# Designing a minibinder against a bacterial dehydratase

The target is a putative pterin-4-alpha-carbinolamine dehydratase from bacteria.

Target sequence: MSGEERAARPALADRNCRPLPAGTPALTAAECVAHLAALPGWAIDGERLTREIRLPDFARALALVNAIGVLAEAEDHHPDIALSWGRVGVSLWTHSVGGLSENDFILAAKIEALPR

Starting binder sequence: GVDLDLSNYVEEEVDGQLFGIVFDENGKRYFVKPLRDEEDREEALAEARKRPPLSPEARAARDRLLALVRAQ

The two are predicted to dock like this:
């Protein structure tokens, strides 16, 4: 795909997760790296897209977890979430493809846009 | 400093964005992070320091992944 075609697509945060047809392959490493460029603070670790978010206390971490939960329900795409005092860990993958899908990157971008 | 073998760590530029890439001992599992500041680089290096140097077989796996990334 050309840079012109890439520039014409909406930013990840402005797209919506969509059901994936049966047999959809996981994104290639190159595709994942291309999406990751838009996600400062996120990393790929194996077949997972991850983020660690530090917050001043437990109440703010819990509030962020709840906001992520509302978003996940709205998009019908659900991360693994770890909550501890002052910390939210997020791990995304798509079981049906056995790795990462575009939905993982879309949800990551929306999570990054949440207020904190 | 300490003399570190960082054969498991590379920096690669794709479409103007620099990435830090860390490979596991077998070269099949990797950590990738965009490097936009020194904090990002230090995080990637910290991941590299947690992992052993690449085996000879893992270098081939690393080179295959880098070839795919460069072809994009």
């Amino acid at each position: 795909m050309s840079g012109e075609e890439r520039a014409a697509r909406p930013a990840l945060a402005d797209r919506n997760c969509r059901p994936l047809p049966a047999g959809t392959p996981a994104l290639t490493a190159a595709e994942c790296v291309a999406h990751l460029a838009a996600l400062p603070g996120w990393a790929i670790d194996g077949e997972r897209l991850t983020r660690e978010i530090r917050l001043p206390d437990f109440a703010r971490a819990l509030a962020l977890v709840n906001a992520i939960g509302v978003l996940a329900e709205a998009e019908d795409h659900h991360p693994d979430i770890a909550l501890s005092w002052g910390r939210v860990g997020v791990s995304l993958w798509t079981h049906s493809v056995g790795g990462l899908s575009e939905n993982d990157f879309i949800l990551a971008a929306k999570i990054e846009a949440l207020p904190r | 400093g300490v003399d570190l073998d960082l054969s498991n760590y590379v920096e690669e530029e794709v479409d103007g964005q620099l990435f830090g890439i860390v490979f596991d001992e077998n070269g099949k599992r990797y950590f990738v992070k965009p490097l936009r500041d020194e904090e990002d680089r230090e995080e990637a290096l910290a991941e590299a320091r947690k992992r052993p140097p690449l085996s000879p077989e893992a270098r081939a796996a690393r080179d295959r992944l880098l070839a795919l990334v460069r072809a994009q």

All structures and binding outcomes described here are computed predictions, and none comes from a laboratory measurement.

## The binder's C-terminal region and third strand

The starting design serves as the first template. The first variant changes binder Gln72 to Met, at the end of the chain, where the glutamine rests against target Ala30.

Predicted binding is about the same, and the template keeps Gln72. Methionine reaches target Ala34 as well as Ala30, but a chain terminus is often mobile, so extra nonpolar contact there may be worth little.

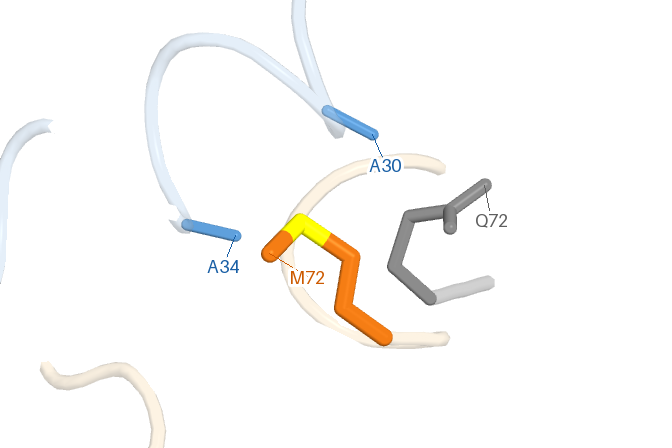
Binder Gln72 to Met beside target Ala30 and Ala34, with the old side chain in gray, the new one in orange and target residues in blue. Each close-up shows one of several predicted models, with close polar atoms joined by dashes; the text follows the consensus of the predictions, so the two can differ.

On the binder's third strand, Phe31 lies across target Ala43 and Asp45. The replacement here is Phe31 to Arg.

This variant ranks lower and is set aside. Although arginine could in principle pair with the aspartate, no reliable bound arrangement is predicted. The flat ring probably covers this stretch of target strand better than a flexible, charged chain can.

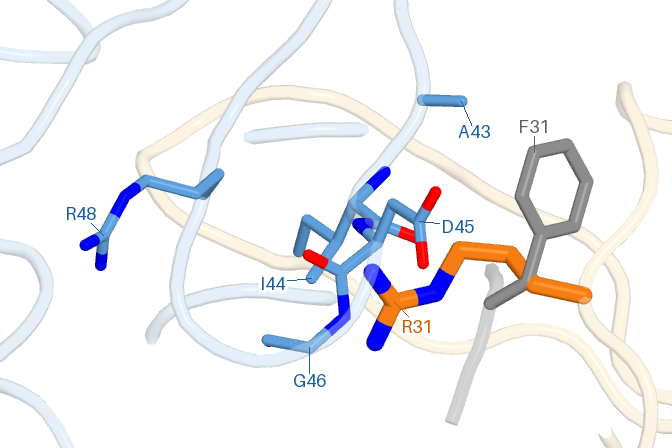
Binder Phe31 to Arg, overlaid on the template's pose, near target Ala43, Ile44, Asp45, Gly46 and Arg48.

The next variant changes Leu65 to Phe in the binder's second helix, where the leucine only grazes target Ala29.

It ranks higher and becomes the template. Phe65 sits firmly against Ala29, and binder Val69 gains a contact with target Val33. The larger side chain seems to close a gap over the small alanine, letting the helix settle against the target.

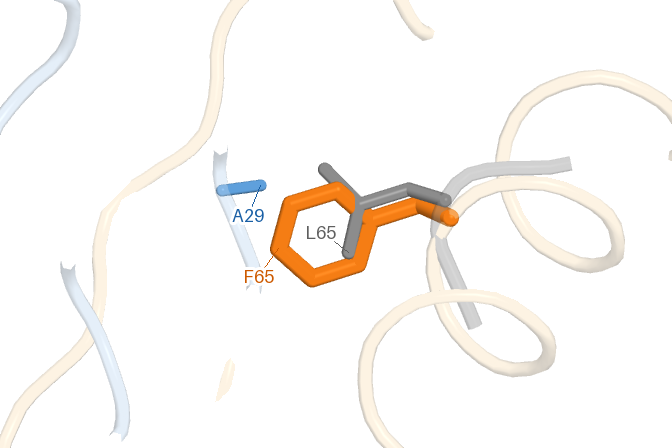
Binder Leu65 to Phe next to target Ala29.

## The binder's sheet around target Leu36

Two third-strand replacements now come together, Phe31 to Arg and Pro34 to Ala. In the template, the phenylalanine covers target Ala43 and Asp45, and the proline touches target Leu36.

Predicted binding is much weaker, and neither replacement is kept. The binder cannot be placed with confidence. Arg31 alone causes a smaller drop on the earlier template, which suggests that losing the proline's rigid, nonpolar ring adds to the harm, although Ala34 is not tested separately in the binder.

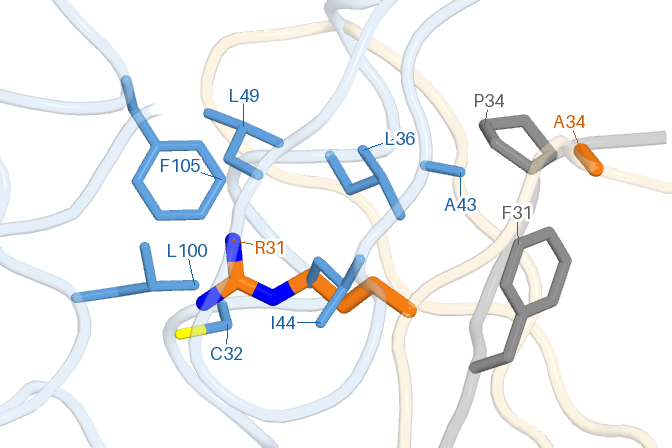
Binder Phe31 to Arg and Pro34 to Ala, overlaid on the template's pose, with target residues including Leu36, Ala43 and Ile44.

Binder Val32 touches target Leu36 with its side chain and forms a backbone hydrogen bond with target Ile44. This variant changes Val32 to Phe.

The result ranks lower, so valine stays. The modelled complex is too uncertain to show new contacts. One plausible reading is that a bulky ring does not fit where the two backbones must approach closely enough to pair.

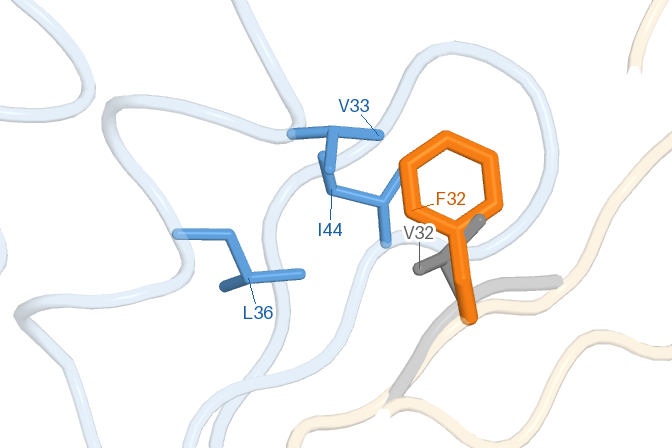
Binder Val32 to Phe among target Val33, Leu36 and Ile44.

On the binder's second strand, the replacement is Phe19 to Met. The phenylalanine meets a nonpolar patch of target helix formed by Val33, Leu36 and Ala37.

The variant ranks far lower and is dropped. No dependable pose emerges. Methionine is also hydrophobic, but it is more flexible and less inclined to form a strand, so this position may need a firmer shape that supports the sheet.

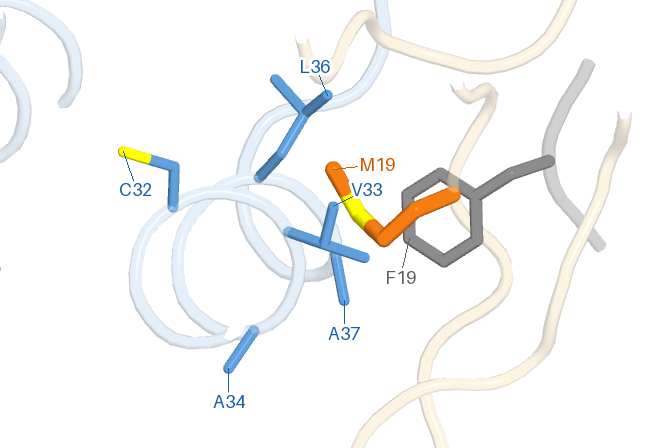
Binder Phe19 to Met, overlaid on the template's pose, facing target Val33, Leu36 and Ala37.

Back on the third strand, binder Lys33 leans on target Ala43. The next replacement is Lys33 to Arg.

The ranking hardly moves, and lysine is retained. Arginine makes the same contact, probably because both residues offer the alanine a similar run of methylene groups.

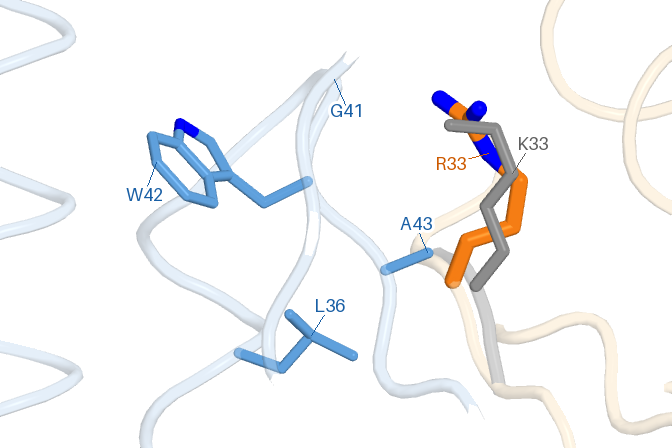
Binder Lys33 to Arg near target Leu36, Gly41, Trp42 and Ala43.

## The loops and helix flanking the sheet

In the loop after the third strand, binder Arg36 lies against target Pro40. This variant changes Arg36 to Leu.

Predicted binding weakens sharply, and the template is unchanged. The variant has no trustworthy placement on the target. Arginine may suit this loop because it can lay its long stem on the proline while its charged tip stays in water, which a short, branched leucine cannot imitate.

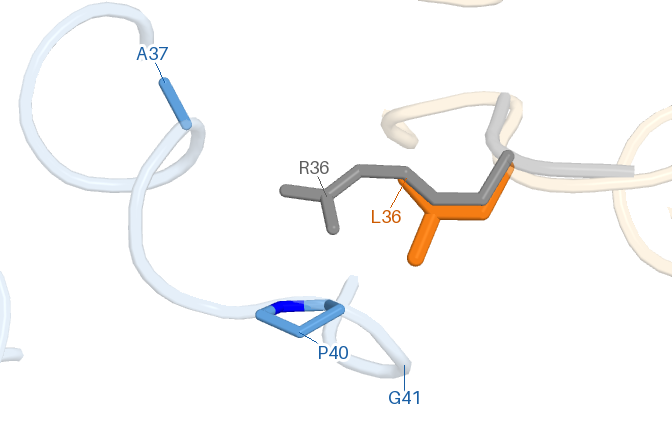
Binder Arg36 to Leu, overlaid on the template's pose, near target Ala37, Pro40 and Gly41.

Leu68, in the binder's second helix, makes only glancing contact with target Ala30. The replacement is Leu68 to Phe.

This design ranks much lower, so leucine remains. Its bound position is uncertain, and the leucine's slight contact does not explain so large a loss. The ring might disturb how the helix sits within the binder. The same replacement helps at position 65, so a light contact does not always signal room to grow.

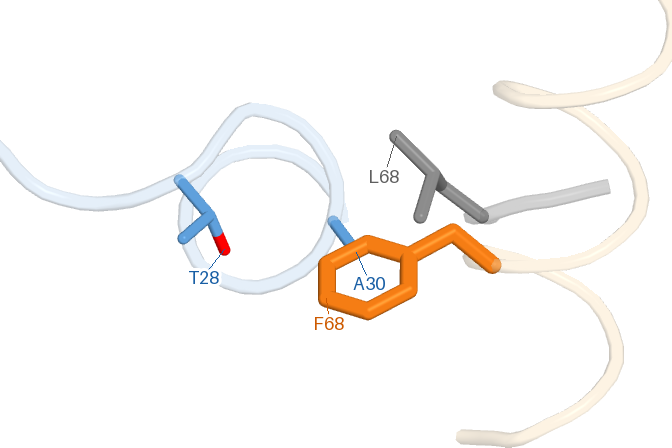
Binder Leu68 to Phe beside target Thr28 and Ala30.

The next variant combines binder Tyr30 to His with binder Arg51 to Tyr. Tyr30, on the third strand, touches target Ala29 and Ile44 and shares a backbone hydrogen bond with target Gly46. Arg51, in a loop, forms a salt bridge with target Asp45.

Together the replacements give far weaker predicted binding, and both are discarded. With no convincing model of the complex, the loss could reflect the missing salt bridge, the smaller and more polar ring at position 30, or both.

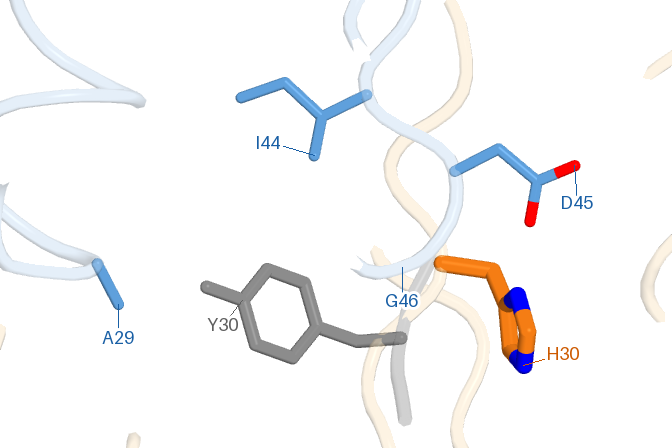
Binder Tyr30 to His, overlaid on the template's pose, with target Ala29, Ile44, Asp45 and Gly46.

Just before the third strand, binder Arg29 also forms a salt bridge with target Asp45, and it touches target Gly46. This variant changes Arg29 to Ser.

It ranks far higher, and Ser29 joins Phe65 in the template. The serine gives up both contacts and merely brushes target Ala29, so its own contacts do not account for the gain. Perhaps a small residue lets the loop and adjoining strand fit more comfortably. A surface salt bridge can contribute little once the cost of ordering and partly desolvating a long side chain is paid.

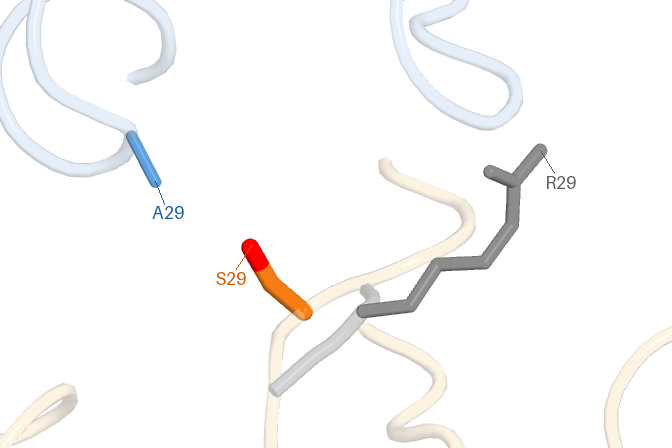
Binder Arg29 to Ser near target Ala29, with the previous binder overlaid on the variant's pose.

## Binder Val69 and the contacts at target Pro40

Binder Pro34 now touches target Leu36 and Pro40, while binder Val69 sits against target Ala30 and Val33. One variant changes both, Pro34 to Ile and Val69 to Ala.

Predicted binding is far weaker, and the pair is not carried forward. The pose is unresolved. Isoleucine removes the proline's backbone constraint and alanine shrinks a nonpolar contact, and either could be responsible.

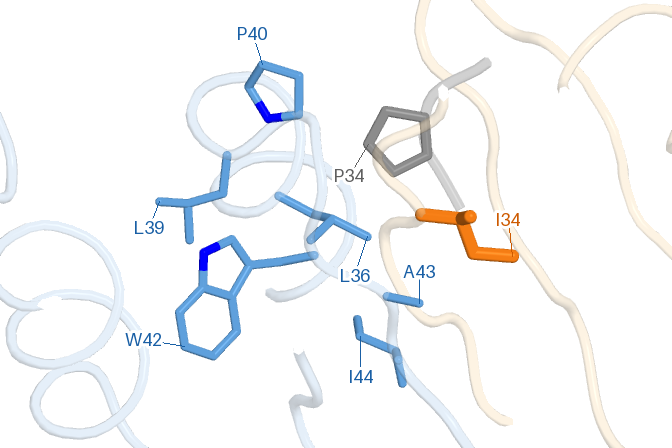
Binder Pro34 to Ile, overlaid on the template's pose, with target residues including Leu36, Pro40 and Trp42.

Another pairing is binder Arg36 to Ser with Val69 to Phe. The arginine rests on target Pro40, and the valine on target Ala30 and Val33.

This variant also ranks far below the template and is rejected. Its contacts cannot be read reliably. Shortening residue 36 may lose the proline contact, in line with the leucine variant, and a ring at 69 may crowd the target helix, but the two effects cannot be separated.

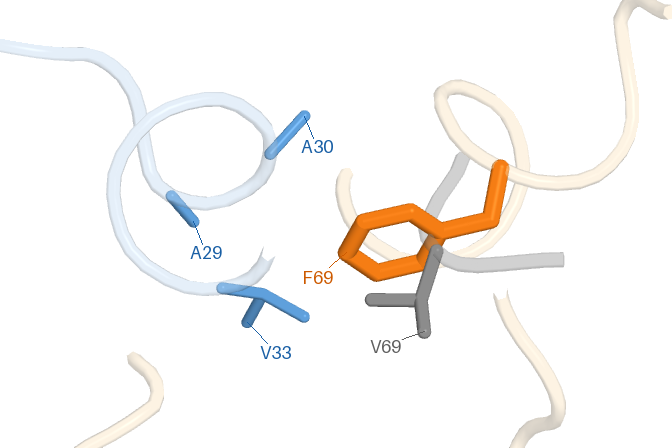
Binder Val69 to Phe beside target Ala29, Ala30 and Val33.

A single replacement, binder Val69 to Lys, alters the same contact with target Ala30 and Val33.

Much weaker predicted binding follows, so valine is kept. The lysine scarcely reaches Ala30 and no longer meets Val33, and binder Gln72 loses its own contact with Ala30. A charged side chain appears poorly suited to this small nonpolar patch, and it may loosen the end of the binder helix.

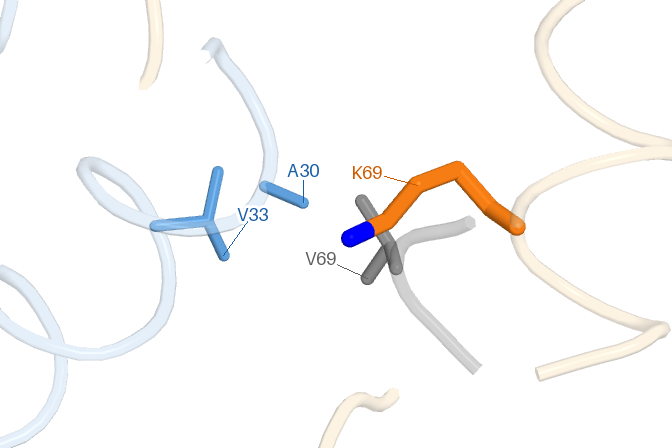
Binder Val69 to Lys beside target Ala30 and Val33.

## Side chains of the second and third strands

The next variant changes binder Phe19 to Ile and Tyr30 to Val. Phe19 covers target Val33, Leu36 and Ala37. In the current template, Tyr30 hydrogen bonds to target Asp45, and it both touches target Gly46 and pairs with its backbone.

The variant ranks much higher, and both replacements enter the template. Ile19 touches only Ala37, and Val30 keeps only the backbone bond to Gly46. Elsewhere, binder Val14 gains contact with target Ala37, binder Phe65 with target Ala30, and binder Gln72 with target Glu31. Binder Glu47 is also no longer close to the like charge of target Asp45.

Isoleucine and valine are beta-branched residues that favor strands, so they may steady the sheet while their smaller size lets other parts of the binder approach. That would fit the poor result with flexible methionine at position 19, but neither replacement can be credited alone.

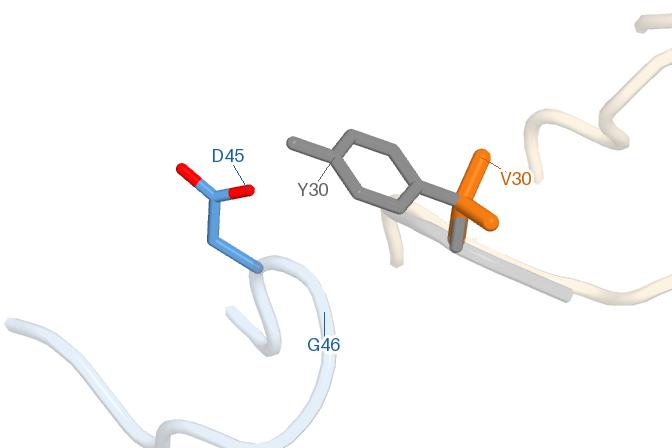
Binder Tyr30 to Val next to target Asp45 and Gly46.

In this template, binder Lys33 still contacts target Ala43. The replacement is Lys33 to Leu.

Predicted binding is essentially unchanged, and the template keeps lysine. Leucine preserves the alanine contact, suggesting that the positive charge matters little here.

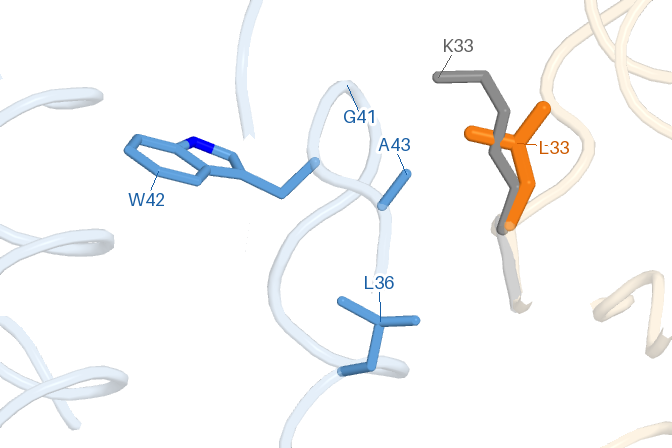
Binder Lys33 to Leu near target Leu36, Gly41, Trp42 and Ala43.

At the same contact with target Ala43, another variant changes binder Lys33 to Met.

It ranks about level with the template and is not adopted. Methionine touches Ala43 just as lysine, arginine and leucine do, so a modest aliphatic surface seems to be enough.

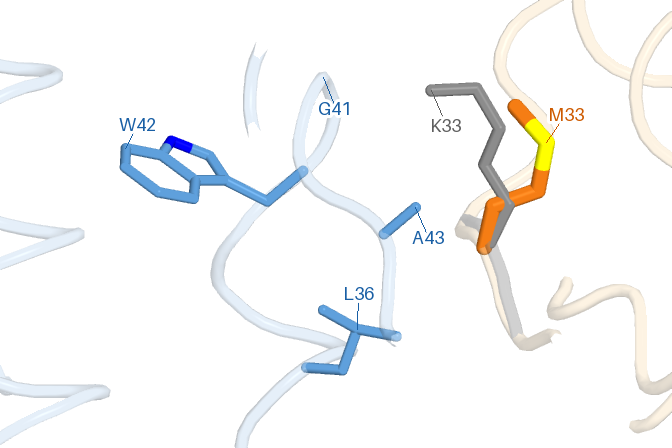
Binder Lys33 to Met near target Leu36, Gly41, Trp42 and Ala43.

## The interface as a whole

The best design carries Phe19 to Ile, Arg29 to Ser, Tyr30 to Val and Leu65 to Phe. It ranks far higher than the starting design, and its interface is predicted with confidence.

Final binder sequence: GVDLDLSNYVEEEVDGQLIGIVFDENGKSVFVKPLRDEEDREEALAEARKRPPLSPEARAARDRFLALVRAQ

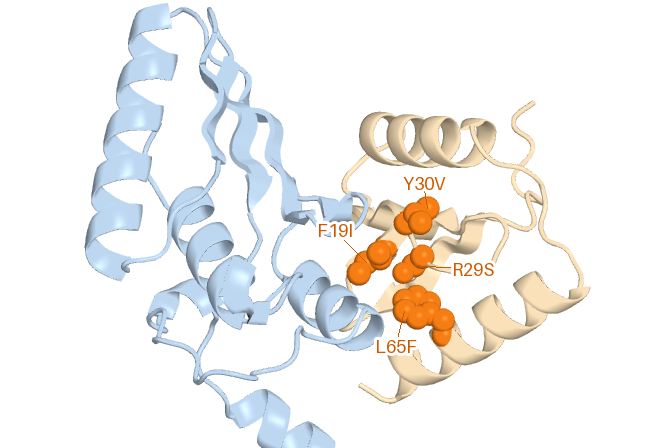
The final complex, with the target in pale blue, the binder in pale orange and the side chains that differ from the start as orange spheres.

The predictions favor a binder that pairs a strand with the target's backbone and covers the neighboring helix with closely fitting nonpolar side chains. Binder Val30 and Val32 supply the backbone hydrogen bonds, to target Gly46 and Ile44 respectively. Around them, the favored binder residues are an aromatic Phe31 over target Ala43 and Asp45, a long Arg36 against target Pro40 and Gly41, and probably a rigid Pro34 against target Leu36 and Pro40. Arg36 is preferred even though it ends up near the like charge of target Arg51. Binder position 33 accepts either charged or nonpolar side chains with an aliphatic portion.

Along the target helix, the predictions favor an aromatic ring at binder position 65 over target Ala29 and Ala30, and a compact hydrophobic residue at 69 against target Ala30 and Val33. Binder Val14, Gln17 and Ile19 gather at target Ala37, and beta-branched residues at binder positions 19 and 30 are favored as a pair. A small serine is preferred to arginine at binder position 29, while the adjacent Lys28 forms a salt bridge with target Glu47.

The binder replacements to avoid, on these predictions, are a positive charge at 31 or 69, a bulky ring at 32 or 68, methionine at 19 and leucine at 36. Binder Pro34 and Arg51 are changed only within pairs that rank far lower, so keeping them is the cautious choice.